# Walking through a minibinder for a RusA family endodeoxyribonuclease

The target is a RusA family crossover junction endodeoxyribonuclease from Kurthia.

Target sequence: MNEITFTIDGPVQAQQRPRFSRQNGHVRTYDAKESRTYKAHVTRTASRYAPEQLIDSAIELHVVIYRPLTSDIKRSKIQTTKALSGERKPIKKPDIENLVKGIMDGCTGVLWVDDSLVTKLVAEKVFGEEERAEITIKY

Starting binder sequence: EEPEYELEAAERMRLDGVEYVILTLEGDDDDENVVWVAVDDAEEVELVRRNLSPRQRRVYDRALAQ

Computed backbone of the complex, before any changes:
Amino acid sequence: MNEITFTIDGPVQAQQRPRFSRQNGHVRTYDAKESRTYKAHVTRTASRYAPEQLIDSAIELHVVIYRPLTSDIKRSKIQTTKALSGERKPIKKPDIENLVKGIMDGCTGVLWVDDSLVTKLVAEKVFGEEERAEITIKY
Amino acid sequence: EEPEYELEAAERMRLDGVEYVILTLEGDDDDENVVWVAVDDAEEVELVRRNLSPRQRRVYDRALAQ
Repeated sequence: MNEITFTIDGPVQAQQRPRFSRQNGHVRTYDAKESRTYKAHVTRTASRYAPEQLIDSAIELHVVIYRPLTSDIKRSKIQTTKALSGERKPIKKPDIENLVKGIMDGCTGVLWVDDSLVTKLVAEKVFGEEERAEITIKY
Repeated sequence: EEPEYELEAAERMRLDGVEYVILTLEGDDDDENVVWVAVDDAEEVELVRRNLSPRQRRVYDRALAQ
């Protein structure tokens, strides 16, 4: 059993296309390039931990995504303590599956051959003081 | 106007020697996402800017100038 563990620093971008307001009721969708910048950041980070050969066997993938404390939480010592201990969970959007998908896309072709190799996925969305994703790959 | 997402913040961040502006977008029901822009990617900087309102552009431009 081999294991790779690393951290992707910074706020995790969900794989949804943001829309910006223009004027007079028209909505402009942010382009199909879709902020390729975050994916490149994931790819670059992951490449530092790449094995000599891309993983081509079954993968167990663990992802912990740290969401920022909200204003109402930060204004209360009790709520901050509950959030950081995991007693209070981030139950608002973005959805965890969209956050995970963005990370997996950045890892494909860098750590493993294809996403289909992931036969077990464990994902958590929690509060943290530092926005990041912590990745563990068992193969 | 009725945007899908409001621009909550534009923050400058340096990670691994790369300068980014991180836009925090807030939608309905406290929905929130981010958009990463590399400061040295002039094409992406302009593409994002074109999608912002005049008020949002002031916030964005201020972050780019830090």

Every structure and binding effect described here is a computed prediction; nothing was measured.

## Trial 1: Glu4→Val/Val18→Met/Asn33→Asp/Trp36→Tyr

Note on Glu4→Val/Val18→Met/Asn33→Asp/Trp36→Tyr: predicted binding goes plainly up, so all four substitutions carry forward. Trp36, in the binder's third strand, rests against the target's Gly10, Pro11, Thr37, Tyr38 and His41. Tyr36 keeps all but Gly10, and its side chain still hydrogen-bonds to the backbone of Pro11. In the same strand, Asp33 keeps Asn33's hydrogen bond to the backbone of the target's Ala14 and adds one to that of Gln15. Val4, in a loop, and Met18, in strand 2, newly touch the target's Ser21 and Arg44. The changes came together, so none can claim the gain.

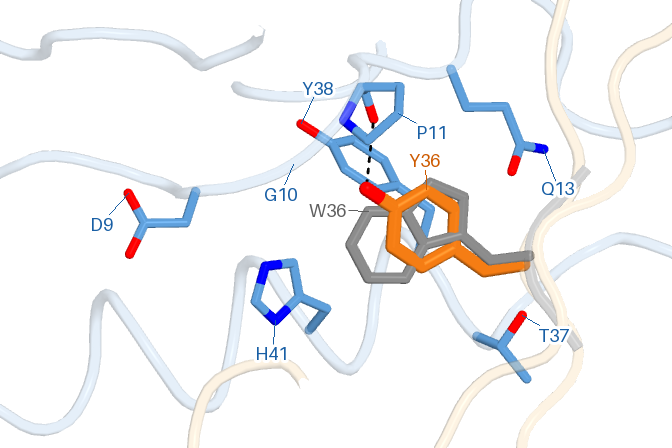
Close-up of Trp36→Tyr near the target's Pro11, Thr37, Tyr38 and His41, with the old side chain gray, the new one orange and target residues blue. Only one of the repeated predictions is pictured each time, with dashes for its possible hydrogen bonds; the text follows the consensus of the predictions, so the two can differ.

## Trial 2: Leu23→Phe/Asp30→Trp/Glu32→Arg/Ser53→Ala

It would seem that Leu23→Phe/Asp30→Trp/Glu32→Arg/Ser53→Ala leaves predicted affinity for the target far lower, so the parent sequence stands. The model finds no trustworthy pose, so the new contacts can't be read. In the parent sequence, Asp30, in a loop, forms a salt bridge with the target's Lys92, while Glu32, in strand 3, lies lightly against Arg67, Lys93 and Pro94. Trp removes one negative charge and Arg reverses the other beside basic residues, which may contribute. Leu23 and Ser53 have only slight contacts to lose.

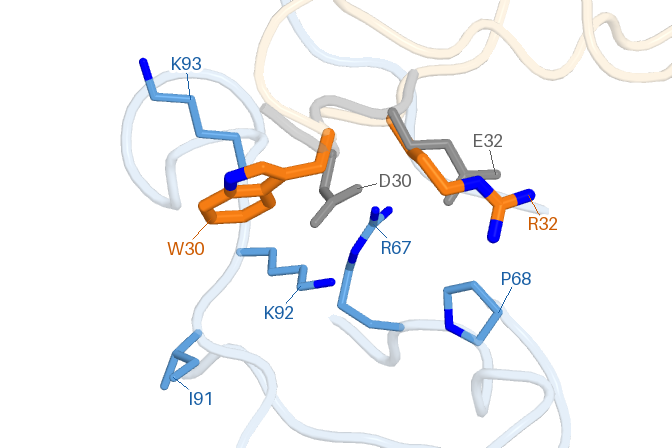
Close-up of Asp30→Trp and Glu32→Arg near the target's Arg67, Lys92 and Lys93.

## Trial 3: Tyr36→Asp/Glu43→Asp/Ser53→Thr/Gln56→Ser

The Tyr36→Asp/Glu43→Asp/Ser53→Thr/Gln56→Ser variant is expected to associate with the target far less readily than the parent sequence, which is kept. Again the predicted placement is unreliable. What is at stake is clear from the parent sequence: Tyr36 packs against the target's Pro11, Thr37, Tyr38 and His41, Glu43 in helix 1 pairs with Lys33, and the Gln56 side chain in helix 2 hydrogen-bonds to the backbone of Ser21. Asp36 puts a small charged group where an aromatic ring sat, a plausible part of the loss.

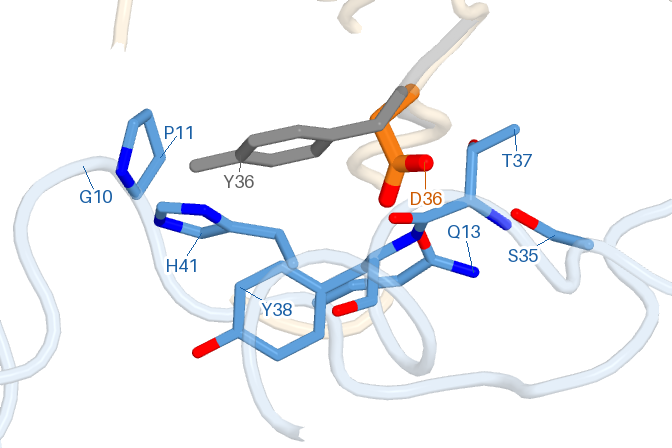
Close-up of Tyr36→Asp, laid onto the earlier design's pose, near the target's Pro11, Thr37, Tyr38 and His41.

## Trial 4: Glu2→Tyr/Glu6→Ala/Asp30→Leu/Val34→Ala

Binder with Glu2→Tyr/Glu6→Ala/Asp30→Leu/Val34→Ala: a far weaker predicted hit than the parent sequence, which remains in place. Val34, in strand 3, packs against the target's Pro11 and Gln13; Ala34 only grazes them and Pro18. Leu30 loses the salt bridge with Lys92 and brushes Lys93 and Pro94 instead. The whole pose shifts, and the binder's Tyr5 loses its packing on Gln15 and Pro18. New salt bridges from Asp31 to Lys93 and from Asp33 to Arg67 don't make up for this. Ala's smaller side chain probably covers too little here.

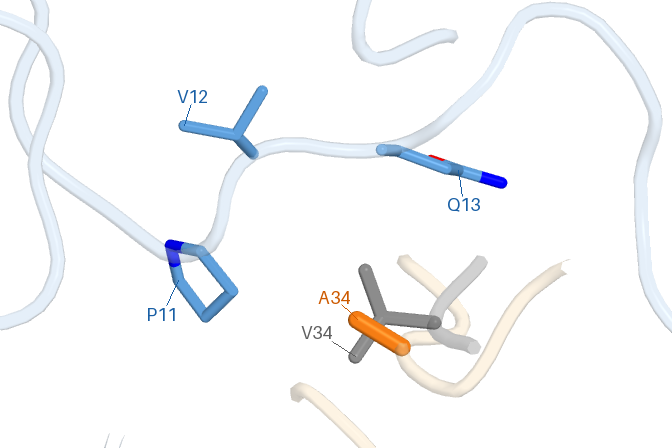
Close-up of Val34→Ala near the target's Pro11, Val12 and Gln13.

## Trial 5: Tyr5→Ser/Glu6→Tyr/Leu23→Phe/Ala38→Val

Summary line: Tyr5→Ser/Glu6→Tyr/Leu23→Phe/Ala38→Val and predicted binding to the target. Direction: steeply downward, with the parent sequence retained. The variant has no dependable pose. In the parent sequence, Tyr5, in strand 1, packs against the target's Gln15 and Pro18, and its backbone pairs with that of Arg19 and Ser21. Ser5 lacks the aromatic ring, which may matter. The other three positions make only light contact: Glu6 with Ser21 and Gln23, Leu23 with Phe20, and Ala38 with Thr37.

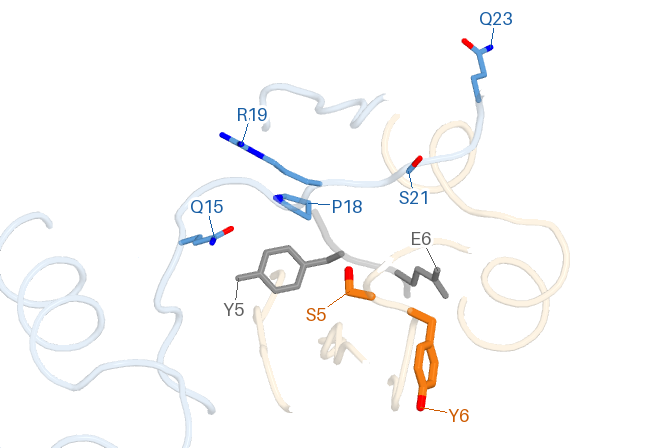
Close-up of Tyr5→Ser and Glu6→Tyr near the target's Gln15, Pro18, Arg19 and Ser21.

## Trial 6: Glu2→Phe/Asp30→Gln/Tyr36→Phe/Asn51→Gln

Note on Glu2→Phe/Asp30→Gln/Tyr36→Phe/Asn51→Gln: predicted binding goes far down, and none of the four is kept. Phe36 still packs on the target's Tyr38 but loses Pro11, Thr37 and His41. With no hydroxyl, it also can't make Tyr36's side-chain hydrogen bond to the Pro11 backbone, a likely contributor. Gln30 stays against Lys92 without the salt bridge. In helix 1, Gln51 trades Tyr30 for Phe20, and its backbone hydrogen-bonds to Arg22. Phe2 gains packing on Arg19, evidently not enough to compensate.

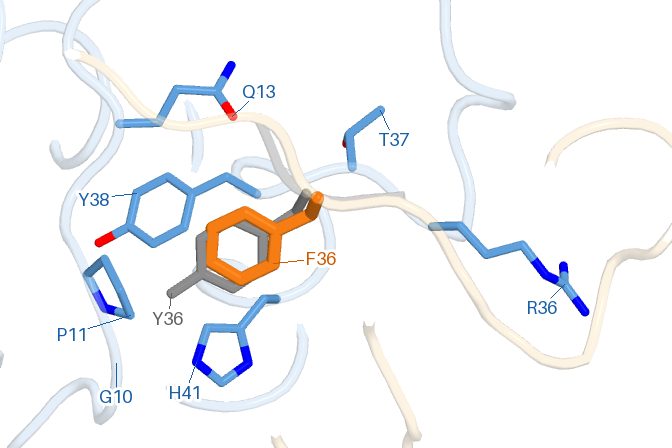
Close-up of Tyr36→Phe near the target's Pro11, Thr37, Tyr38 and His41.

## Trial 7: Tyr5→Ala/Asp33→Ala/Glu44→Lys/Leu52→Arg

It would seem that Tyr5→Ala/Asp33→Ala/Glu44→Lys/Leu52→Arg leaves predicted affinity for the target far lower; the parent sequence is unchanged. Ala5 makes no lasting contact. Ala33 can't form Asp33's side-chain hydrogen bonds to the backbones of the target's Ala14 and Gln15, which may be costly. Lys44, in helix 1, hydrogen-bonds to the backbone of Lys33, and Arg52, in a loop, swaps packing on Phe20 for a salt bridge with Glu34. The pose also shifts, pulling the binder's Leu25 away from Pro18 and Phe20.

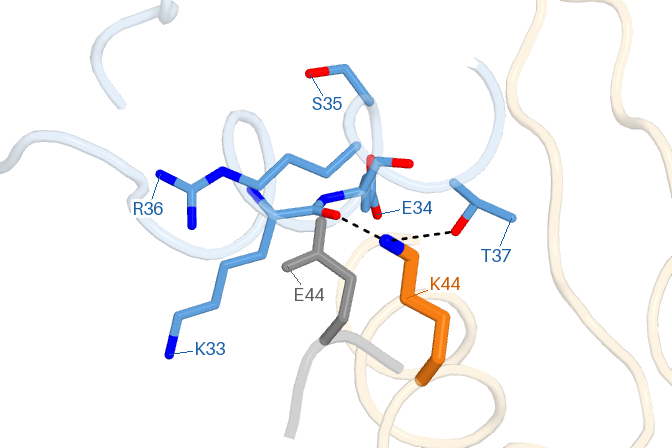
Close-up of Glu44→Lys near the target's Lys33, Glu34 and Ser35.

## Trial 8: Glu11→Arg/Met13→Arg/Asp16→Leu/Val35→Leu

The Glu11→Arg/Met13→Arg/Asp16→Leu/Val35→Leu variant is expected to associate with the target plainly more readily than the parent sequence, and all four substitutions carry forward. Arg11, in strand 1, gains a salt bridge with the target's Glu131, where Glu11 had no steady contact. Leu16, in a loop, gives up Asp16's salt bridge with Arg48 but packs across His41, Arg44, Thr45 and Arg48. Leu35, in strand 3, keeps Pro18 and adds Tyr30. Arg13 makes only light contact, as Met13 did. Broader nonpolar packing may help, though the four effects aren't separated.

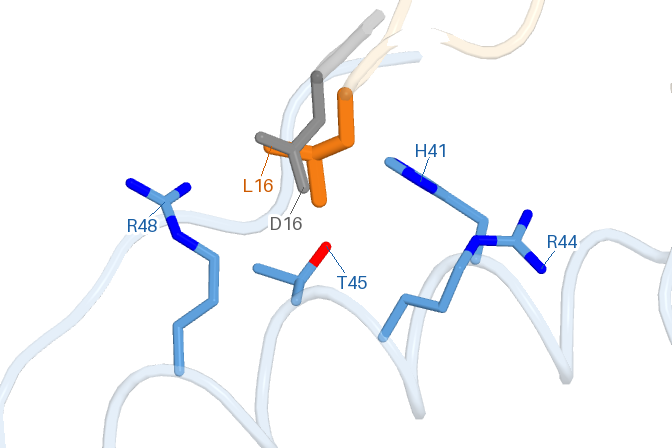
Close-up of Asp16→Leu near the target's His41, Arg44, Thr45 and Arg48.

## Trial 9: Arg11→Glu/Leu16→Phe/Asp41→Thr/Glu44→Met

Binder with Arg11→Glu/Leu16→Phe/Asp41→Thr/Glu44→Met: a far weaker predicted hit than the parent sequence, which stays. No pose can be relied on. Glu11 would bring a like charge toward the target's Glu131, a possible factor. Phe16 replaces the Leu that packs on His41, Arg44, Thr45 and Arg48. Thr41 removes an acidic loop residue beside Lys33 and Arg36, and Met44 replaces a helix 1 Glu that packs on Ala32.

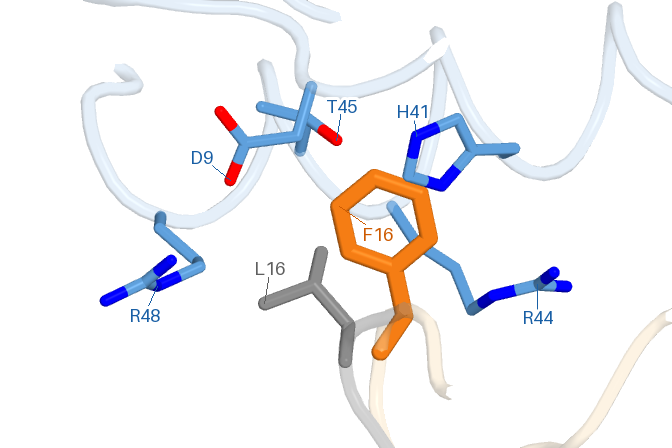
Close-up of Leu16→Phe, laid onto the earlier design's pose, near the target's His41, Arg44, Thr45 and Arg48.

## Trial 10: Leu15→Arg/Leu25→Asn/Glu32→Lys/Arg57→Asn

Summary line: Leu15→Arg/Leu25→Asn/Glu32→Lys/Arg57→Asn and predicted binding to the target. Direction: steeply downward, so nothing is carried forward. The complex isn't confidently placed. Leu15, in strand 1, normally packs on the target's Asp9 and His41, and Leu25, in strand 2, on Pro18 and Phe20. Replacing both with polar or charged side chains plausibly weakens that nonpolar packing. Lys32 also reverses a charge near Arg67 and Lys93, while Arg57, in helix 2, had no steady contact to lose.

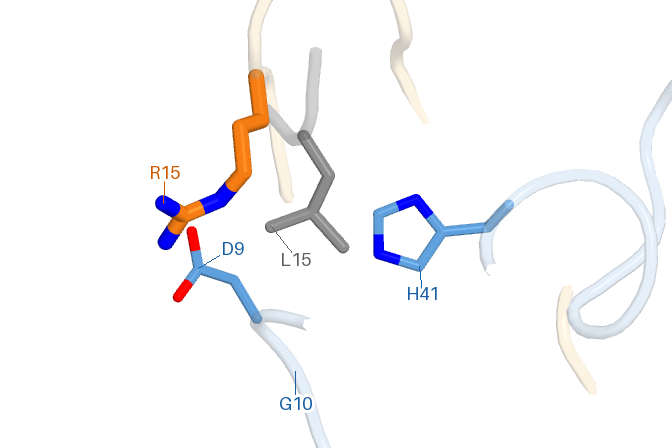
Close-up of Leu15→Arg, laid onto the earlier design's pose, near the target's Asp9, Gly10 and His41.

## Trial 11: Met18→Val/Asp33→Trp/Leu35→Val/Tyr36→Trp

Note on Met18→Val/Asp33→Trp/Leu35→Val/Tyr36→Trp: predicted binding goes plainly down, and the parent sequence holds. Trp36 actually touches more of the target, regaining Gly10, Thr37 and His41 while keeping its hydrogen bonds to Pro11 and Gln13. Elsewhere, Trp33 loses Asp33's hydrogen bonds to the Ala14 and Gln15 backbones, and Val35 no longer packs on Pro18 and Tyr30. Val18 moves from Arg36 to Arg44. The pose shifts, and the binder's Asp40 loses its salt bridge with Arg36. These losses may outweigh what Trp36 gains.

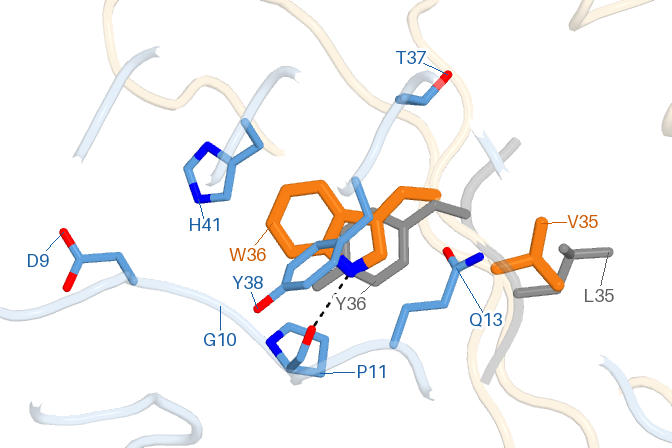
Close-up of Tyr36→Trp and Leu35→Val near the target's Pro11, Gln13, Tyr38 and His41.

## Trial 12: Tyr5→Ile/Leu15→Ser/Glu32→Trp/Leu52→Phe

It would seem that Tyr5→Ile/Leu15→Ser/Glu32→Trp/Leu52→Phe leaves predicted affinity for the target far lower, and the parent sequence is kept. The model can't settle the binding pose. Ile5 is nonpolar but lacks the ring that packs on the target's Gln15 and Pro18. Ser15 is small and polar where Leu15 meets Asp9 and His41, a reasonable suspect. Trp32 drops a negative charge near Arg67 and Lys93, whereas Phe52 stays nonpolar at a loop position facing Phe20.

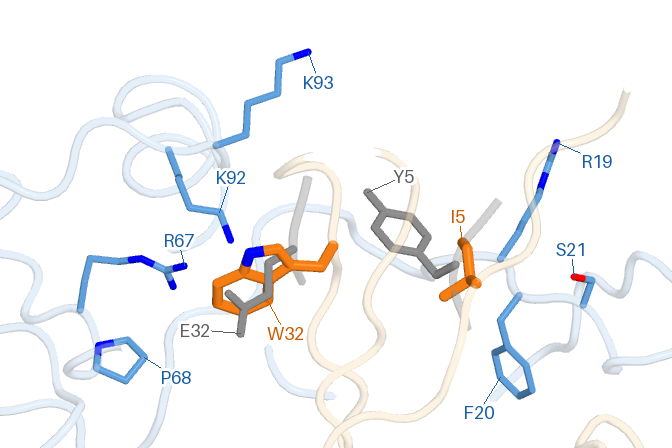
Close-up of Tyr5→Ile and Glu32→Trp, laid onto the earlier design's pose, near the target's Arg19, Ser21, Arg67 and Lys93.

## Trial 13: Leu15→Ser/Glu32→Ile/Leu35→Tyr/Tyr36→Ile

The Leu15→Ser/Glu32→Ile/Leu35→Tyr/Tyr36→Ile variant is expected to associate with the target far less readily than the parent sequence, which is retained. Its placement is too uncertain to interpret. Ile36 has neither the ring that packs on the target's Pro11 and Tyr38 nor the hydroxyl of Tyr36, which may hurt. Tyr35 is bulkier than the Leu that sits against Pro18 and Tyr30. Ser15 and Ile32 again remove a larger nonpolar group and a negative charge, respectively.

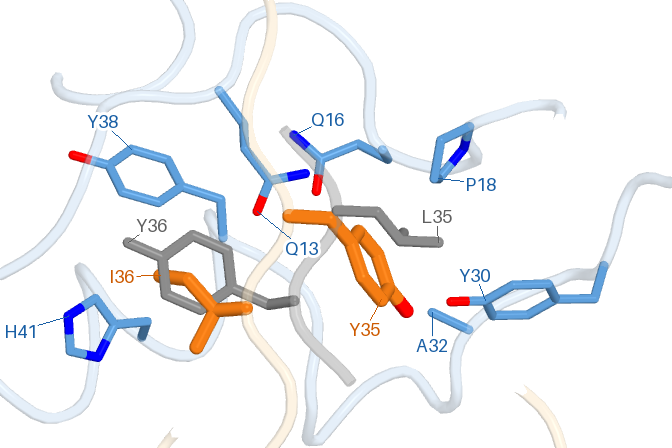
Close-up of Leu35→Tyr and Tyr36→Ile near the target's Pro18, Tyr30, Tyr38 and His41.

## Trial 14: Arg11→Lys/Leu15→Arg/Leu25→Gly/Glu44→Gln

Binder with Arg11→Lys/Leu15→Arg/Leu25→Gly/Glu44→Gln: a far weaker predicted hit than the parent sequence, which stands. The pose is not credible enough to show new contacts. Lys11 keeps the positive charge opposite the target's Glu131, so charge alone doesn't explain the result. Gly25 has no side chain to pack on Pro18 and Phe20, and Arg15 again replaces the Leu beside Asp9 and His41. Lost nonpolar packing is the likelier reason. Gln44 gives up the charge of Glu44.

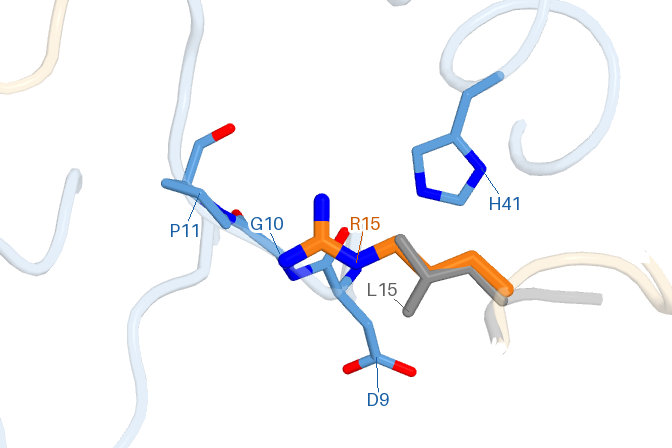
Close-up of Leu15→Arg, laid onto the earlier design's pose, near the target's Asp9, Pro11 and His41.

## Trial 15: Val4→Arg/Glu6→Val/Val34→Phe/Asn51→Tyr

Summary line: Val4→Arg/Glu6→Val/Val34→Phe/Asn51→Tyr and predicted binding to the target. Direction: plainly downward, so the parent sequence remains. Tyr51, in helix 1, keeps Phe20, trades Arg22 and Arg28 for Thr29 and Tyr30, and gains a side-chain hydrogen bond to the Asp31 backbone. Phe34 keeps Pro11 but swaps Gln13 for Pro68. Arg4 moves from Ser21 to Val27. Away from these positions, the binder's Tyr20 loses its hydrogen bond to Arg44, and Met18 its packing on Arg36. The contacts don't clearly account for the drop.

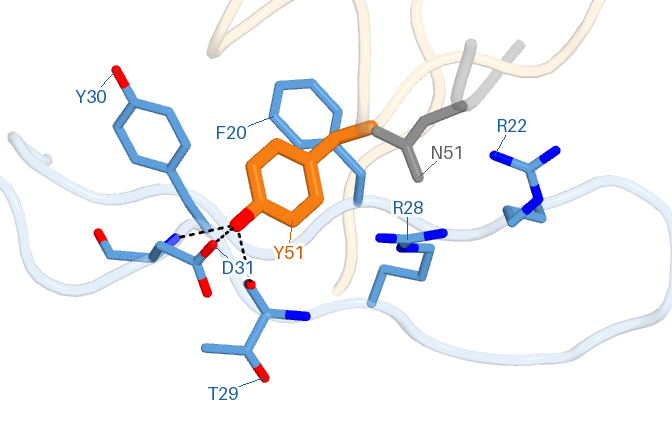
Close-up of Asn51→Tyr near the target's Phe20, Arg22, Tyr30 and Asp31.

## Trial 16: Leu16→Asp/Asp30→Gly/Glu44→Leu/Tyr60→Phe

Note on Leu16→Asp/Asp30→Gly/Glu44→Leu/Tyr60→Phe: predicted binding goes plainly down, and no substitution is adopted. Asp16 recovers the salt bridge with the target's Arg48 but loses Leu16's packing on His41, Arg44 and Thr45. That narrower contact may be part of the cost. Gly30, with no side chain, only skims Lys92. Leu44 keeps Ala32 and adds Tyr30, without rescuing the variant. Position 60, in helix 2, has no steady target contact before or after.

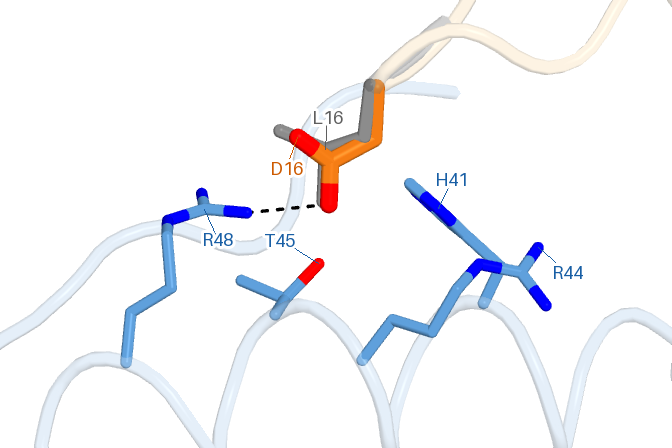
Close-up of Leu16→Asp near the target's His41, Arg44, Thr45 and Arg48.

## Trial 17: Glu6→Thr/Tyr20→Phe/Arg50→Tyr/Ser53→Ile

It would seem that Glu6→Thr/Tyr20→Phe/Arg50→Tyr/Ser53→Ile leaves predicted affinity for the target far lower, so the parent sequence stays. Phe20, in strand 2, has no hydroxyl and loses Tyr20's hydrogen bond to the target's Arg44, a probable contributor. Ile53 gives up packing on Gln23 and just brushes Arg22. Thr6 loses a light touch on Phe20 and Ser21, while position 50 meets Arg22 only lightly either way. The binder's Asp41 also loses its packing on Lys33.

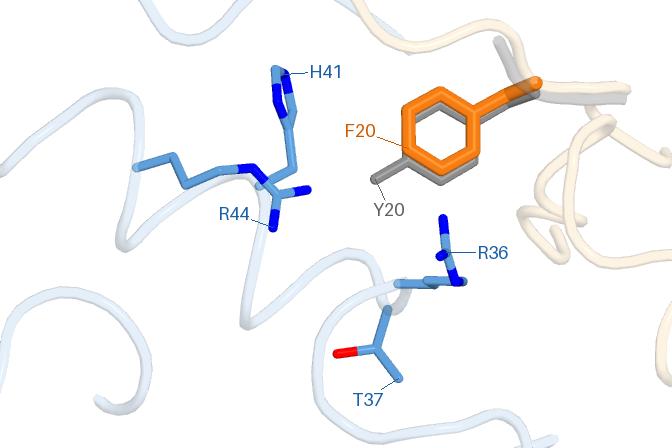
Close-up of Tyr20→Phe near the target's Arg36, His41 and Arg44.

## The best design

The overall best is the sequence reached in trial 8, which also carries the four substitutions from trial 1. It is predicted to bind far better than the starting design.

Best binder sequence: EEPVYELEAARRRRLLGMEYVILTLEGDDDDEDVLYVAVDDAEEVELVRRNLSPRQRRVYDRALAQ

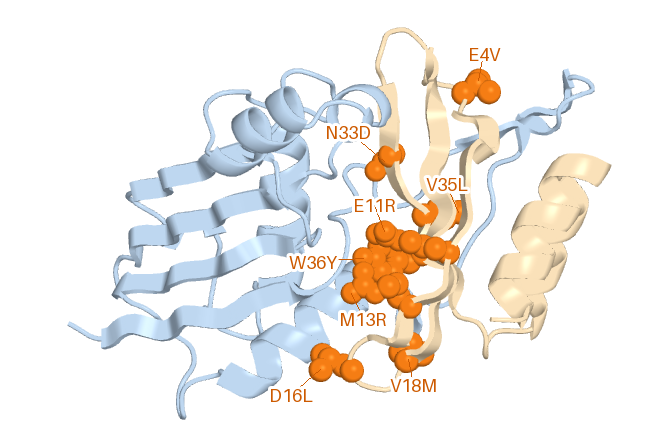
The whole final complex, with the target pale blue, the binder pale orange and the side chains that differ from the start shown as orange spheres.

## What this target wants from a binder

The predictions favor a strand-centered interface with nonpolar and aromatic side chains at its core and acidic ones around it. Because substitutions were always tested in groups of four, each lesson is a tendency, not an isolated effect.

Position 36 favors Tyr, which combines a ring against Pro11 and Tyr38 with a side-chain hydrogen bond to the Pro11 backbone; groups containing Trp, Phe, Ile or Asp there all fared worse. Tyr also looks best at position 5, beside Gln15 and Pro18, and at position 20, where it reaches Arg44.

Leu is favored at positions 15, 16, 25 and 35. Avoid Arg or Ser at 15, Asn or Gly at 25, and trading Leu16 back to Asp. At 34, Val did better than the smaller Ala or larger Phe.

Much of the target's surface here is basic, so keep Asp30, Glu32 and Asp33. Asp33 matters for its hydrogen bonds to the Ala14 and Gln15 backbones, which neither Ala nor Trp preserved. The exception is position 11, where Arg faces the target's acidic Glu131. Finally, extra contacts alone are a poor guide: Trp36 and Tyr51 both gained some in variants predicted to bind less well.